# Designing a minibinder against yeast OTU1

The target is the OTU domain of ubiquitin thioesterase OTU1 from Saccharomyces cerevisiae.

Target sequence: LSVHPVLDDNSCLFHAIAYGIFKQDSVRDLREMVSKEVLNNPVKFNDAILDKPNKDYAQWILKMESWGGAIEIGIISDALAVAIYVVDIDAVKIEKFNEDKFDNYILILFNGIHYDSLTMN

Starting binder sequence: SRERRRARLAAEVVAAFHQIQMRRYRAAGRADDPEARRELRRQLEIVARQFGVSADTIRRHLRERLAAATDPEERRELEELLEILA

The two are predicted to dock like this:
Amino acid sequence: LSVHPVLDDNSCLFHAIAYGIFKQDSVRDLREMVSKEVLNNPVKFNDAILDKPNKDYAQWILKMESWGGAIEIGIISDALAVAIYVVDIDAVKIEKFNEDKFDNYILILFNGIHYDSLTMN
Amino acid sequence: SRERRRARLAAEVVAAFHQIQMRRYRAAGRADDPEARRELRRQLEIVARQFGVSADTIRRHLRERLAAATDPEERRELEELLEILA
Repeated sequence: LSVHPVLDDNSCLFHAIAYGIFKQDSVRDLREMVSKEVLNNPVKFNDAILDKPNKDYAQWILKMESWGGAIEIGIISDALAVAIYVVDIDAVKIEKFNEDKFDNYILILFNGIHYDSLTMN
Repeated sequence: SRERRRARLAAEVVAAFHQIQMRRYRAAGRADDPEARRELRRQLEIVARQFGVSADTIRRHLRERLAAATDPEERRELEELLEILA
């Protein structure tokens, strides 16, 4: 098992997921996927869930300076049919997304502020 | 079975967690510090419980991986992990 470091910028979640699933960078595509899903499902992604108006959130996540989190992980996991495990070494916690729904999975590493990819041998 | 798959995944995540935390301890000059190693053991046990898998089951899977491993670095990492979990 190996840590694959990703660029330490505000898109690190998307870098880590893109490497884990595609072995290549696709930050813009992932951000667009999330934005579209949020816009197209305003009841599921309502202002209370987003802590922001739905349309504002969909625009906000397109910006490269916007940090992704649990909402983005869940959307990407569902859309790409891949379970995602977040190994949080700061909180000593494993966050699991769709672990019972999909057999394919990736691991991403979180240290409290930064995401990297974890590749299994 | 799903139970067997979950136990294997849990062992893989525990091994990953150990490797990452040990790198942090090495960077801080604490790789041989008994307090750091006790702290790491506690964290690994917390991680294992989040999969609903016993420490004995984790150790069994790790011993199986060690027995099958041919890469010397992987073998050293698994041996170190098993010592911490002993």

All structures and effects on binding described here are computed, not measured.

## Helix 2 beside the target's Val92

The first candidate carries Ile46→Arg in the binder's helix 2, where the isoleucine rests against the target's Val92. The modelled interaction is essentially unchanged, so the starting design remains the current lead. Arg46 keeps that contact and adds hydrogen bonds to the target backbone at Ala91 and Val92, but extra bonds need not bring a net gain.

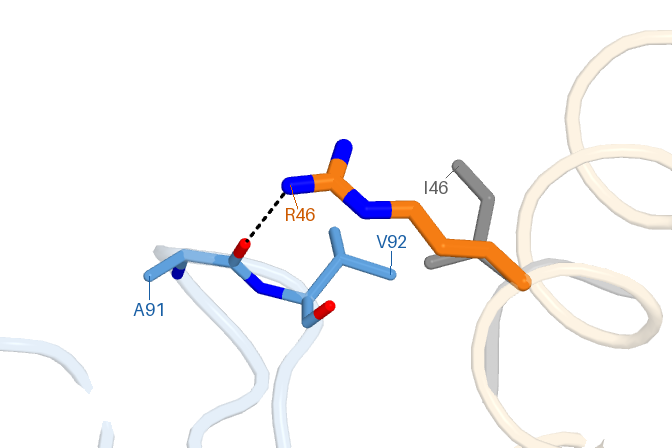
Ile46→Arg beside Ala91 and Val92, with the old side chain gray, the new one orange and these target residues blue. Here and below, any dashes link polar atoms that lie close in one sampled model; only those that persist from model to model count as bonds in the text.

Next comes Gln43→Val, at another residue that touches the target's Val92. The calculation strongly disfavors it, and it is dropped. No reliable pose emerges, so there are no new contacts to inspect. Valine's shorter reach and lower helix propensity are possible causes.

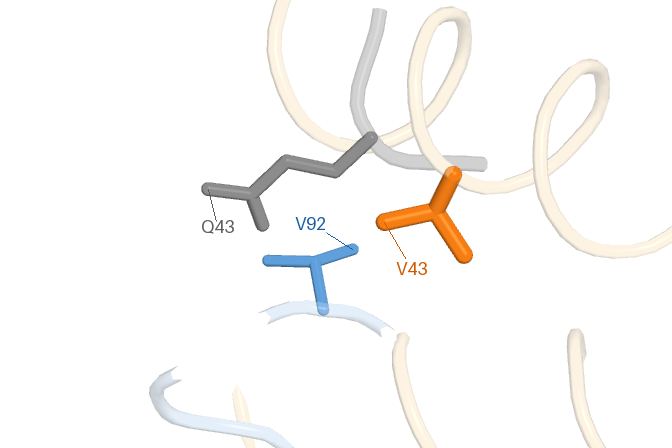
Gln43→Val, shown with the target's Val92.

## Helix 1 and the hydrophobic strands

Val13→Ile and Ala16→Phe arrive together in helix 1. The valine contacts the target's Leu107, and the alanine its Leu1. This pair is predicted to boost binding and becomes the current lead. Ile13 adds the target's Val87, while Phe16 spreads over its Leu1, Val3, Leu109 and Leu118. The binder's Ile20 loses its contacts, and its Arg2 and Arg5 gain hydrogen bonds to the target backbone. Larger hydrophobic side chains probably cover this nonpolar surface better, though neither mutation can be credited alone.

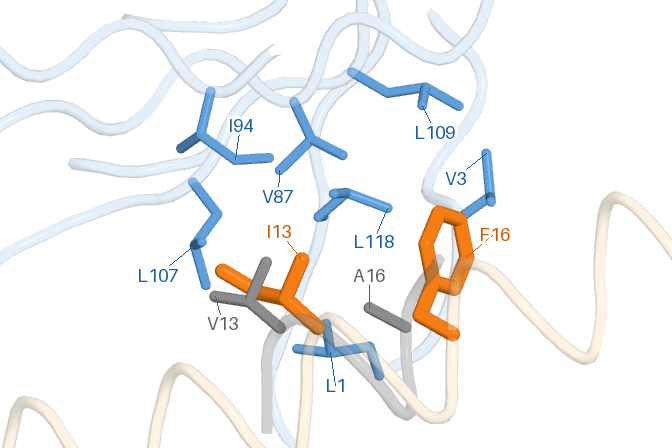
Val13→Ile and Ala16→Phe among the target's Leu1, Val3, Val87, Leu107, Leu109 and Leu118.

Another candidate combines Glu12→Ile with Gln43→Gly. Glu12 lies against the target's Leu1 and Met120, and Gln43 against its Val92. The result is probably inferior by the score and is not kept. Ile12 retains both neighbors, but Gly43 hardly reaches the target. Lost packing or glycine's flexibility could be responsible.

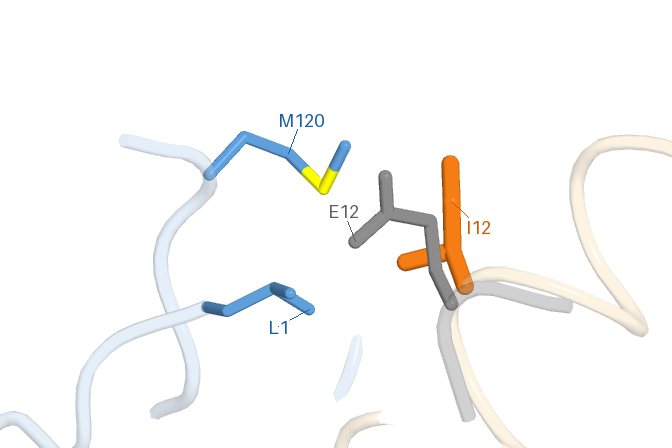
Glu12→Ile beside the target's Leu1 and Met120.

Arg2→Ala and Phe16→Leu alter separate patches. Arg2 bonds to the target backbone at Asp100 and Lys101 and forms a salt bridge with its Asp103, while Phe16 covers the target's patch around Leu109. The modelled interaction gets much weaker, and the current lead stands. The binder adopts a different pose, with Ala2 making no lasting contact and Leu16 moving to the target's Tyr85 and Ile94. The original pair may help hold helix 1 in register.

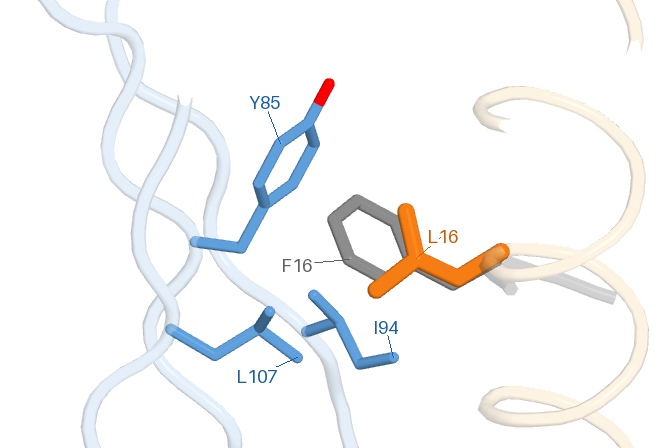
Phe16→Leu with the target's Tyr85, Ile94 and Leu107, the old binder overlaid on the new pose.

## The acidic loop and the strand beside helix 2

Arg2→His and Arg5→Asn replace two arginines that bond to the backbone of the target's acidic loop, Glu99 to Asp103. Arg5 also leans on the target's Tyr105. The score hardly moves, and neither mutation is kept. His2 only grazes the target's Asp103, and Asn5 has no stable partner. The lost polar contacts may be worth little because water competes for them.

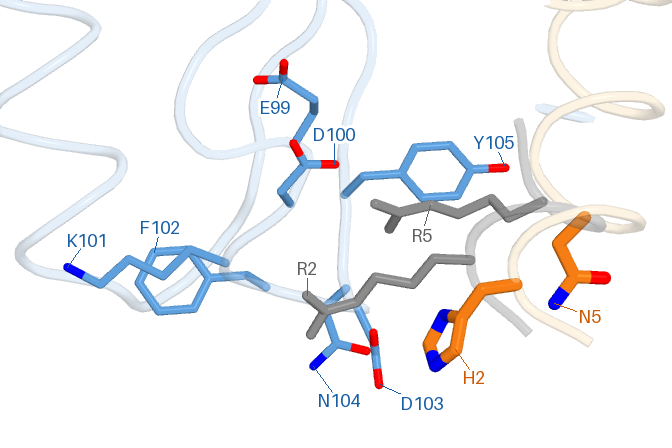
Arg2→His and Arg5→Asn along the target's Glu99 to Tyr105.

The next pairing is Phe17→Lys with Gln50→Asp. Phe17 sits on the target's Val87, Ile89 and Val92. Gln50 bonds to the target backbone at Val92 and Ile94 and also contacts its Lys93 and Lys96. The candidate is far inferior by the score and is discarded. It has no dependable pose. Placing a charge on nonpolar surface and removing a side-chain hydrogen bond donor could each be costly.

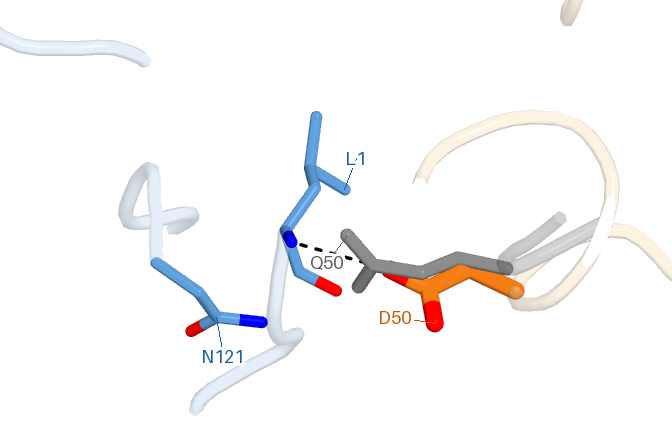
Gln50→Asp with the target's Leu1 and Asn121, the old binder overlaid on the new pose.

Arg2→Asn with Arg5→Asn again replaces the arginines on the target's acidic loop. Predicted binding stays about level, leaving the current lead in place. Both asparagines largely let go, while the binder's Arg6 forms a salt bridge with the target's Asp100 and perhaps compensates.

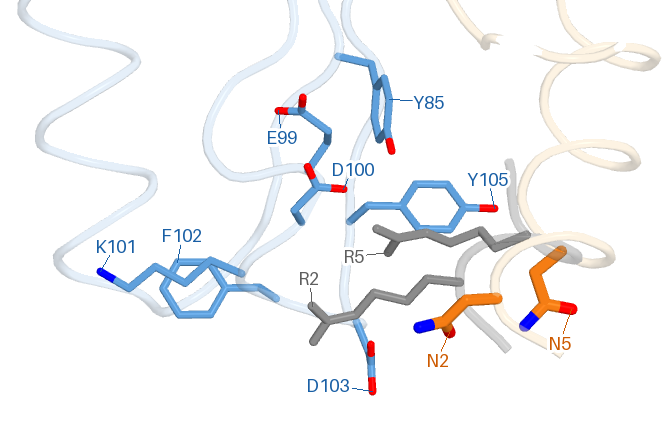
Arg2→Asn and Arg5→Asn near the target's Glu99 to Asp103, Tyr85 and Tyr105.

Gln19→Phe changes a residue with no regular target contact, and its companion Gln43→Trp changes one that touches the target's Val92. Together they are predicted to diminish binding and are set aside. Trp43 still meets Val92, but the binder's Phe17 loses that contact and its Ile13 leaves the target's Val87. The bulky indole may disturb nearby packing.

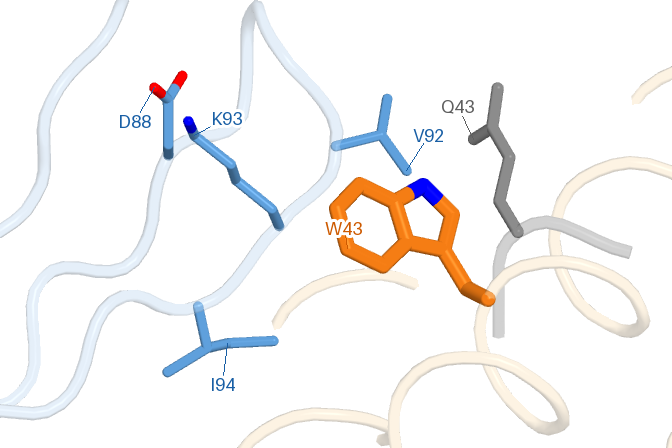
Gln43→Trp near the target's Asp88, Val92, Lys93 and Ile94.

## Across the target's Tyr85, Ile94 and Val92

Leu9→Ile and Phe51→Ala change two neighbors of the target's Tyr85. Leu9 also touches the target's Tyr105, and Phe51 its Ile94 and Lys96. The calculation slightly favors this candidate, which becomes the current lead. Ile9 keeps both tyrosines, whereas Ala51 makes only glancing contact. The binder's Ile13 now reaches the target's Ile94, and its Arg6 and Arg8 gain the target's Asp100 and Met120, respectively. These adjustments may offset the missing ring.

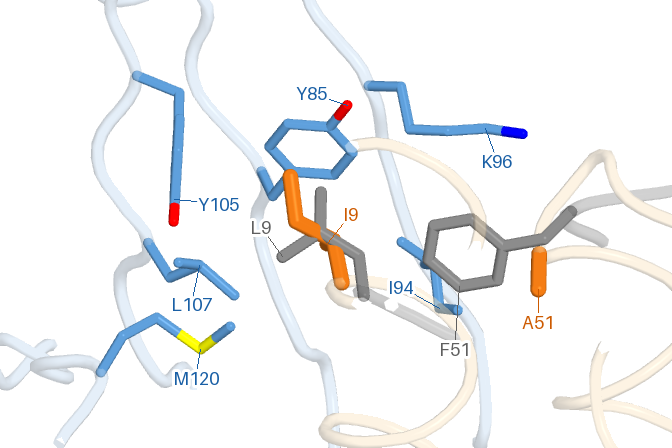
Leu9→Ile and Phe51→Ala around the target's Tyr85, Ile94, Lys96 and Tyr105.

Ile46→Arg is now tried on this background, where the isoleucine still rests on the target's Val92. The modelled interaction gets stronger, and the mutation is carried forward. Arg46 bonds to the backbone of that valine, while the binder's Gln50 replaces its Val47 in packing against the target's Ile94. Since the same mutation is neutral in the starting design, its value seems to depend on the surrounding residues.

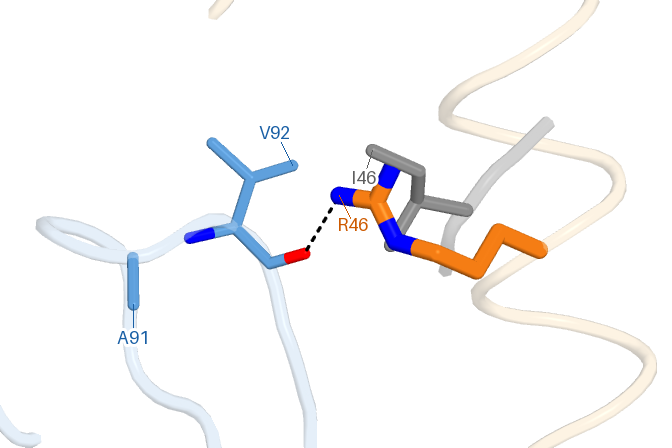
Ile46→Arg next to the target's Ala91 and Val92.

## The patch around the target's Val87 and Ile89

Phe17→Met comes with Arg26→Glu. Phe17 now spans the target's Val87, Asp88, Ile89, Val92 and Lys93, whereas Arg26 has no persistent contact. The calculation shows no real preference, so the current lead stays. Met17 retains only Ile89 and Val92 of that patch, and the binder's Gln21 also reaches Val92. An aromatic ring appears dispensable here.

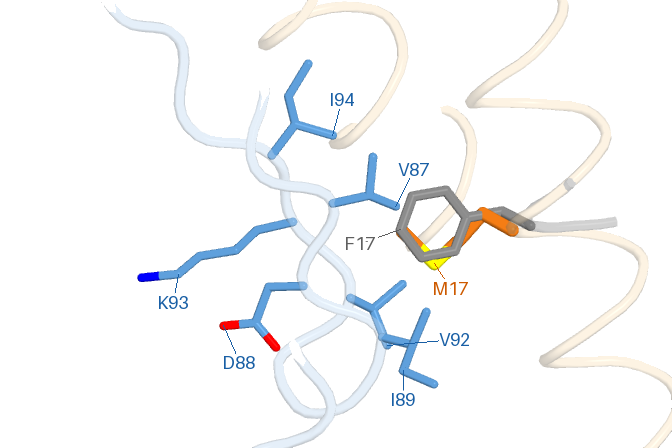
Phe17→Met facing the target's Val87, Ile89 and Val92.

Phe17→Ile and Arg46→Val replace that same ring and the arginine bonded to the target's Val92. This candidate roughly ties by the score and is not adopted. Ile17 touches only the target's Val87, and Val46 makes no sustained contact. The contacts do not explain why so little is lost.

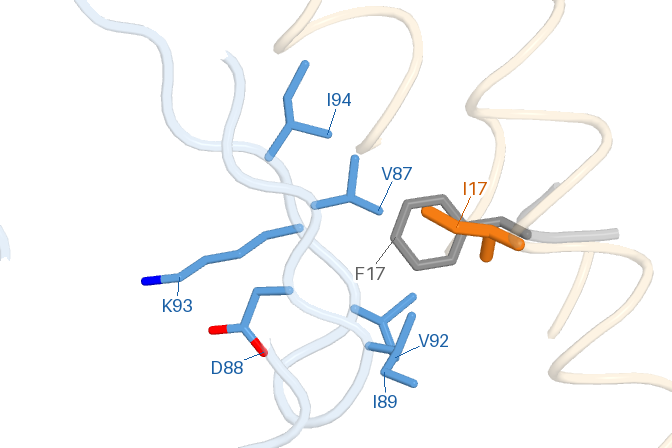
Phe17→Ile near the target's Val87, Ile89 and Val92.

Phe17→Leu changes the ring on this patch again, alongside Ala55→Val in helix 3, which has no steady contact with the target. The pair is superior by the score and becomes the current lead. Leu17 settles on the target's Val87 and Ile89, while Val55 stays off the interface. Leucine may fit better, or valine may act through the binder's fold; this candidate cannot separate the two.

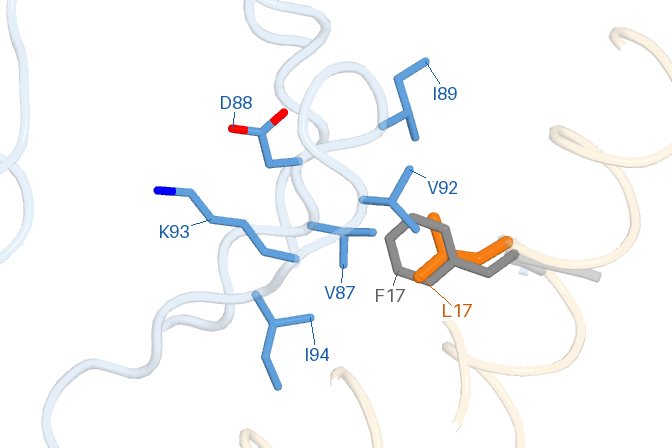
Phe17→Leu with the target's Val87, Ile89 and Val92.

## Around the edges of the interface

Arg4→Glu reverses a charge at a position with no stable target partner. It is predicted to diminish binding slightly and is left out. Glu4 has no partner either, so contacts offer no explanation, although longer-range repulsion from the target's acidic loop is conceivable.

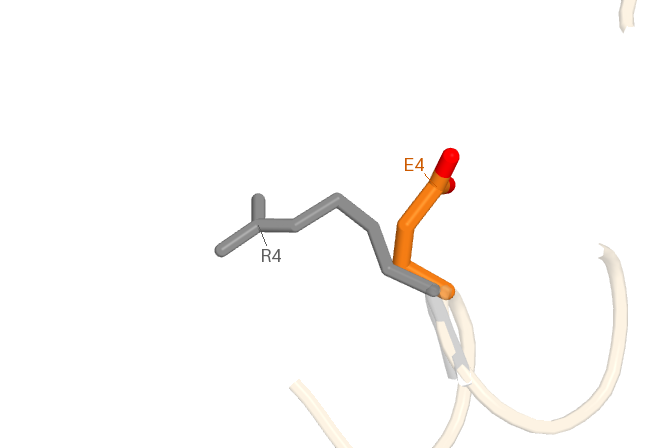
Arg4→Glu, with no target residue near enough to be drawn.

Arg46→Phe replaces a side chain that now bonds to the target backbone at both Ala91 and Val92. The modelled interaction gets far weaker, so arginine stays. Phe46 merely brushes the target's Val92 and Lys93, and the binder's Phe16 loses the target's Val87. Lost hydrogen bonds may contribute, but valine is tolerated here alongside Ile17, so a poorly fitting ring may matter too.

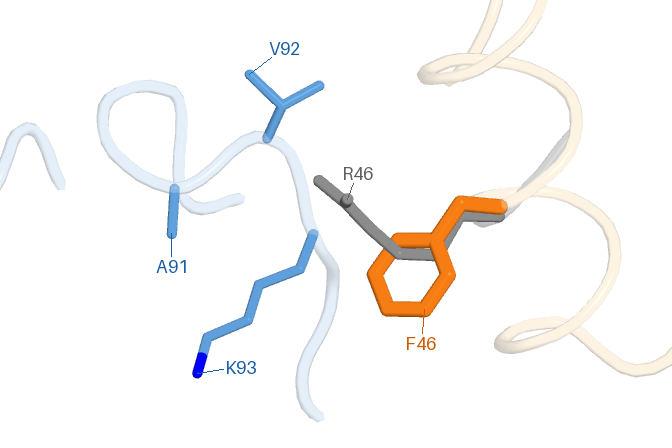
Arg46→Phe beside the target's Ala91, Val92 and Lys93.

Arg5→Ser is paired with Phe16→Leu. Arg5 holds the target's acidic loop and Tyr105, and Phe16 covers its Leu1, Val3, Val87, Leu109 and Leu118. The calculation disfavors the pair, and it is not kept. Ser5 scarcely meets the tyrosine, and Leu16 retains only the target's Leu1 and Leu118. Reduced hydrophobic coverage is the likelier cause, since earlier candidates tolerate losing Arg5, but neither mutation is tested alone.

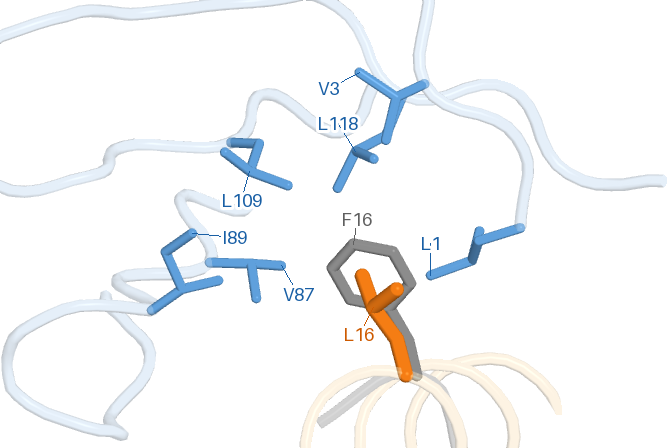
Phe16→Leu among the target's Leu1, Val3, Val87, Leu109 and Leu118.

## The whole interface

The best design carries Leu9→Ile, Val13→Ile, Ala16→Phe, Phe17→Leu, Ile46→Arg, Phe51→Ala and Ala55→Val. It is far superior to the start by the score, and its interface is predicted with confidence.

Final binder sequence: SRERRRARIAAEIVAFLHQIQMRRYRAAGRADDPEARRELRRQLERVARQAGVSVDTIRRHLRERLAAATDPEERRELEELLEILA

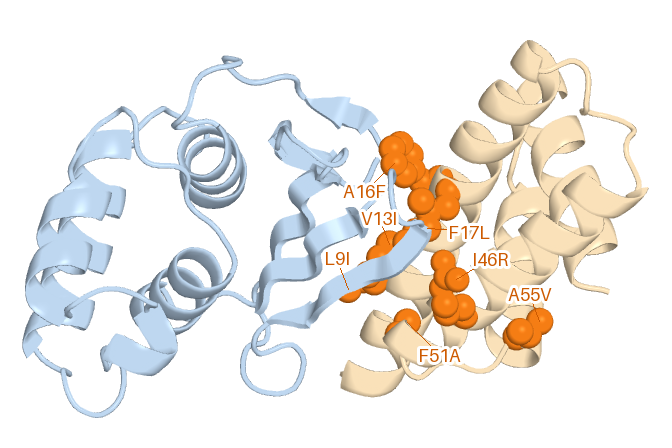
The final complex, with the target pale blue, the binder pale orange and side chains that differ from the start as orange spheres.

The predictions favor a helix 1 that lays hydrophobic side chains across the target's strands. The binder's Ile9 meets the target's Tyr85 and Tyr105, Ile13 meets its Val87, Ile94 and Leu107, and a large aromatic residue at position 16 covers its patch around Leu109. Binder position 17 accepts several nonpolar side chains, with leucine in the best design, and position 51 need not be large.

Along helix 2, they favor long polar side chains that reach the target's stretch from Ala91 to Ile94. Gln43 packs there, while Arg46 and Gln50 donate hydrogen bonds to its backbone. The binder's Arg2, Arg5 and Arg6 complement the acidic loop, although the first two appear replaceable.

The calculations argue against valine at binder position 43, phenylalanine at 46 and, mildly, glutamate at 4. With less certainty, because the mutations come in pairs, they also discourage shrinking Phe16, putting glycine or tryptophan at 43, and introducing lysine at 17 or aspartate at 50.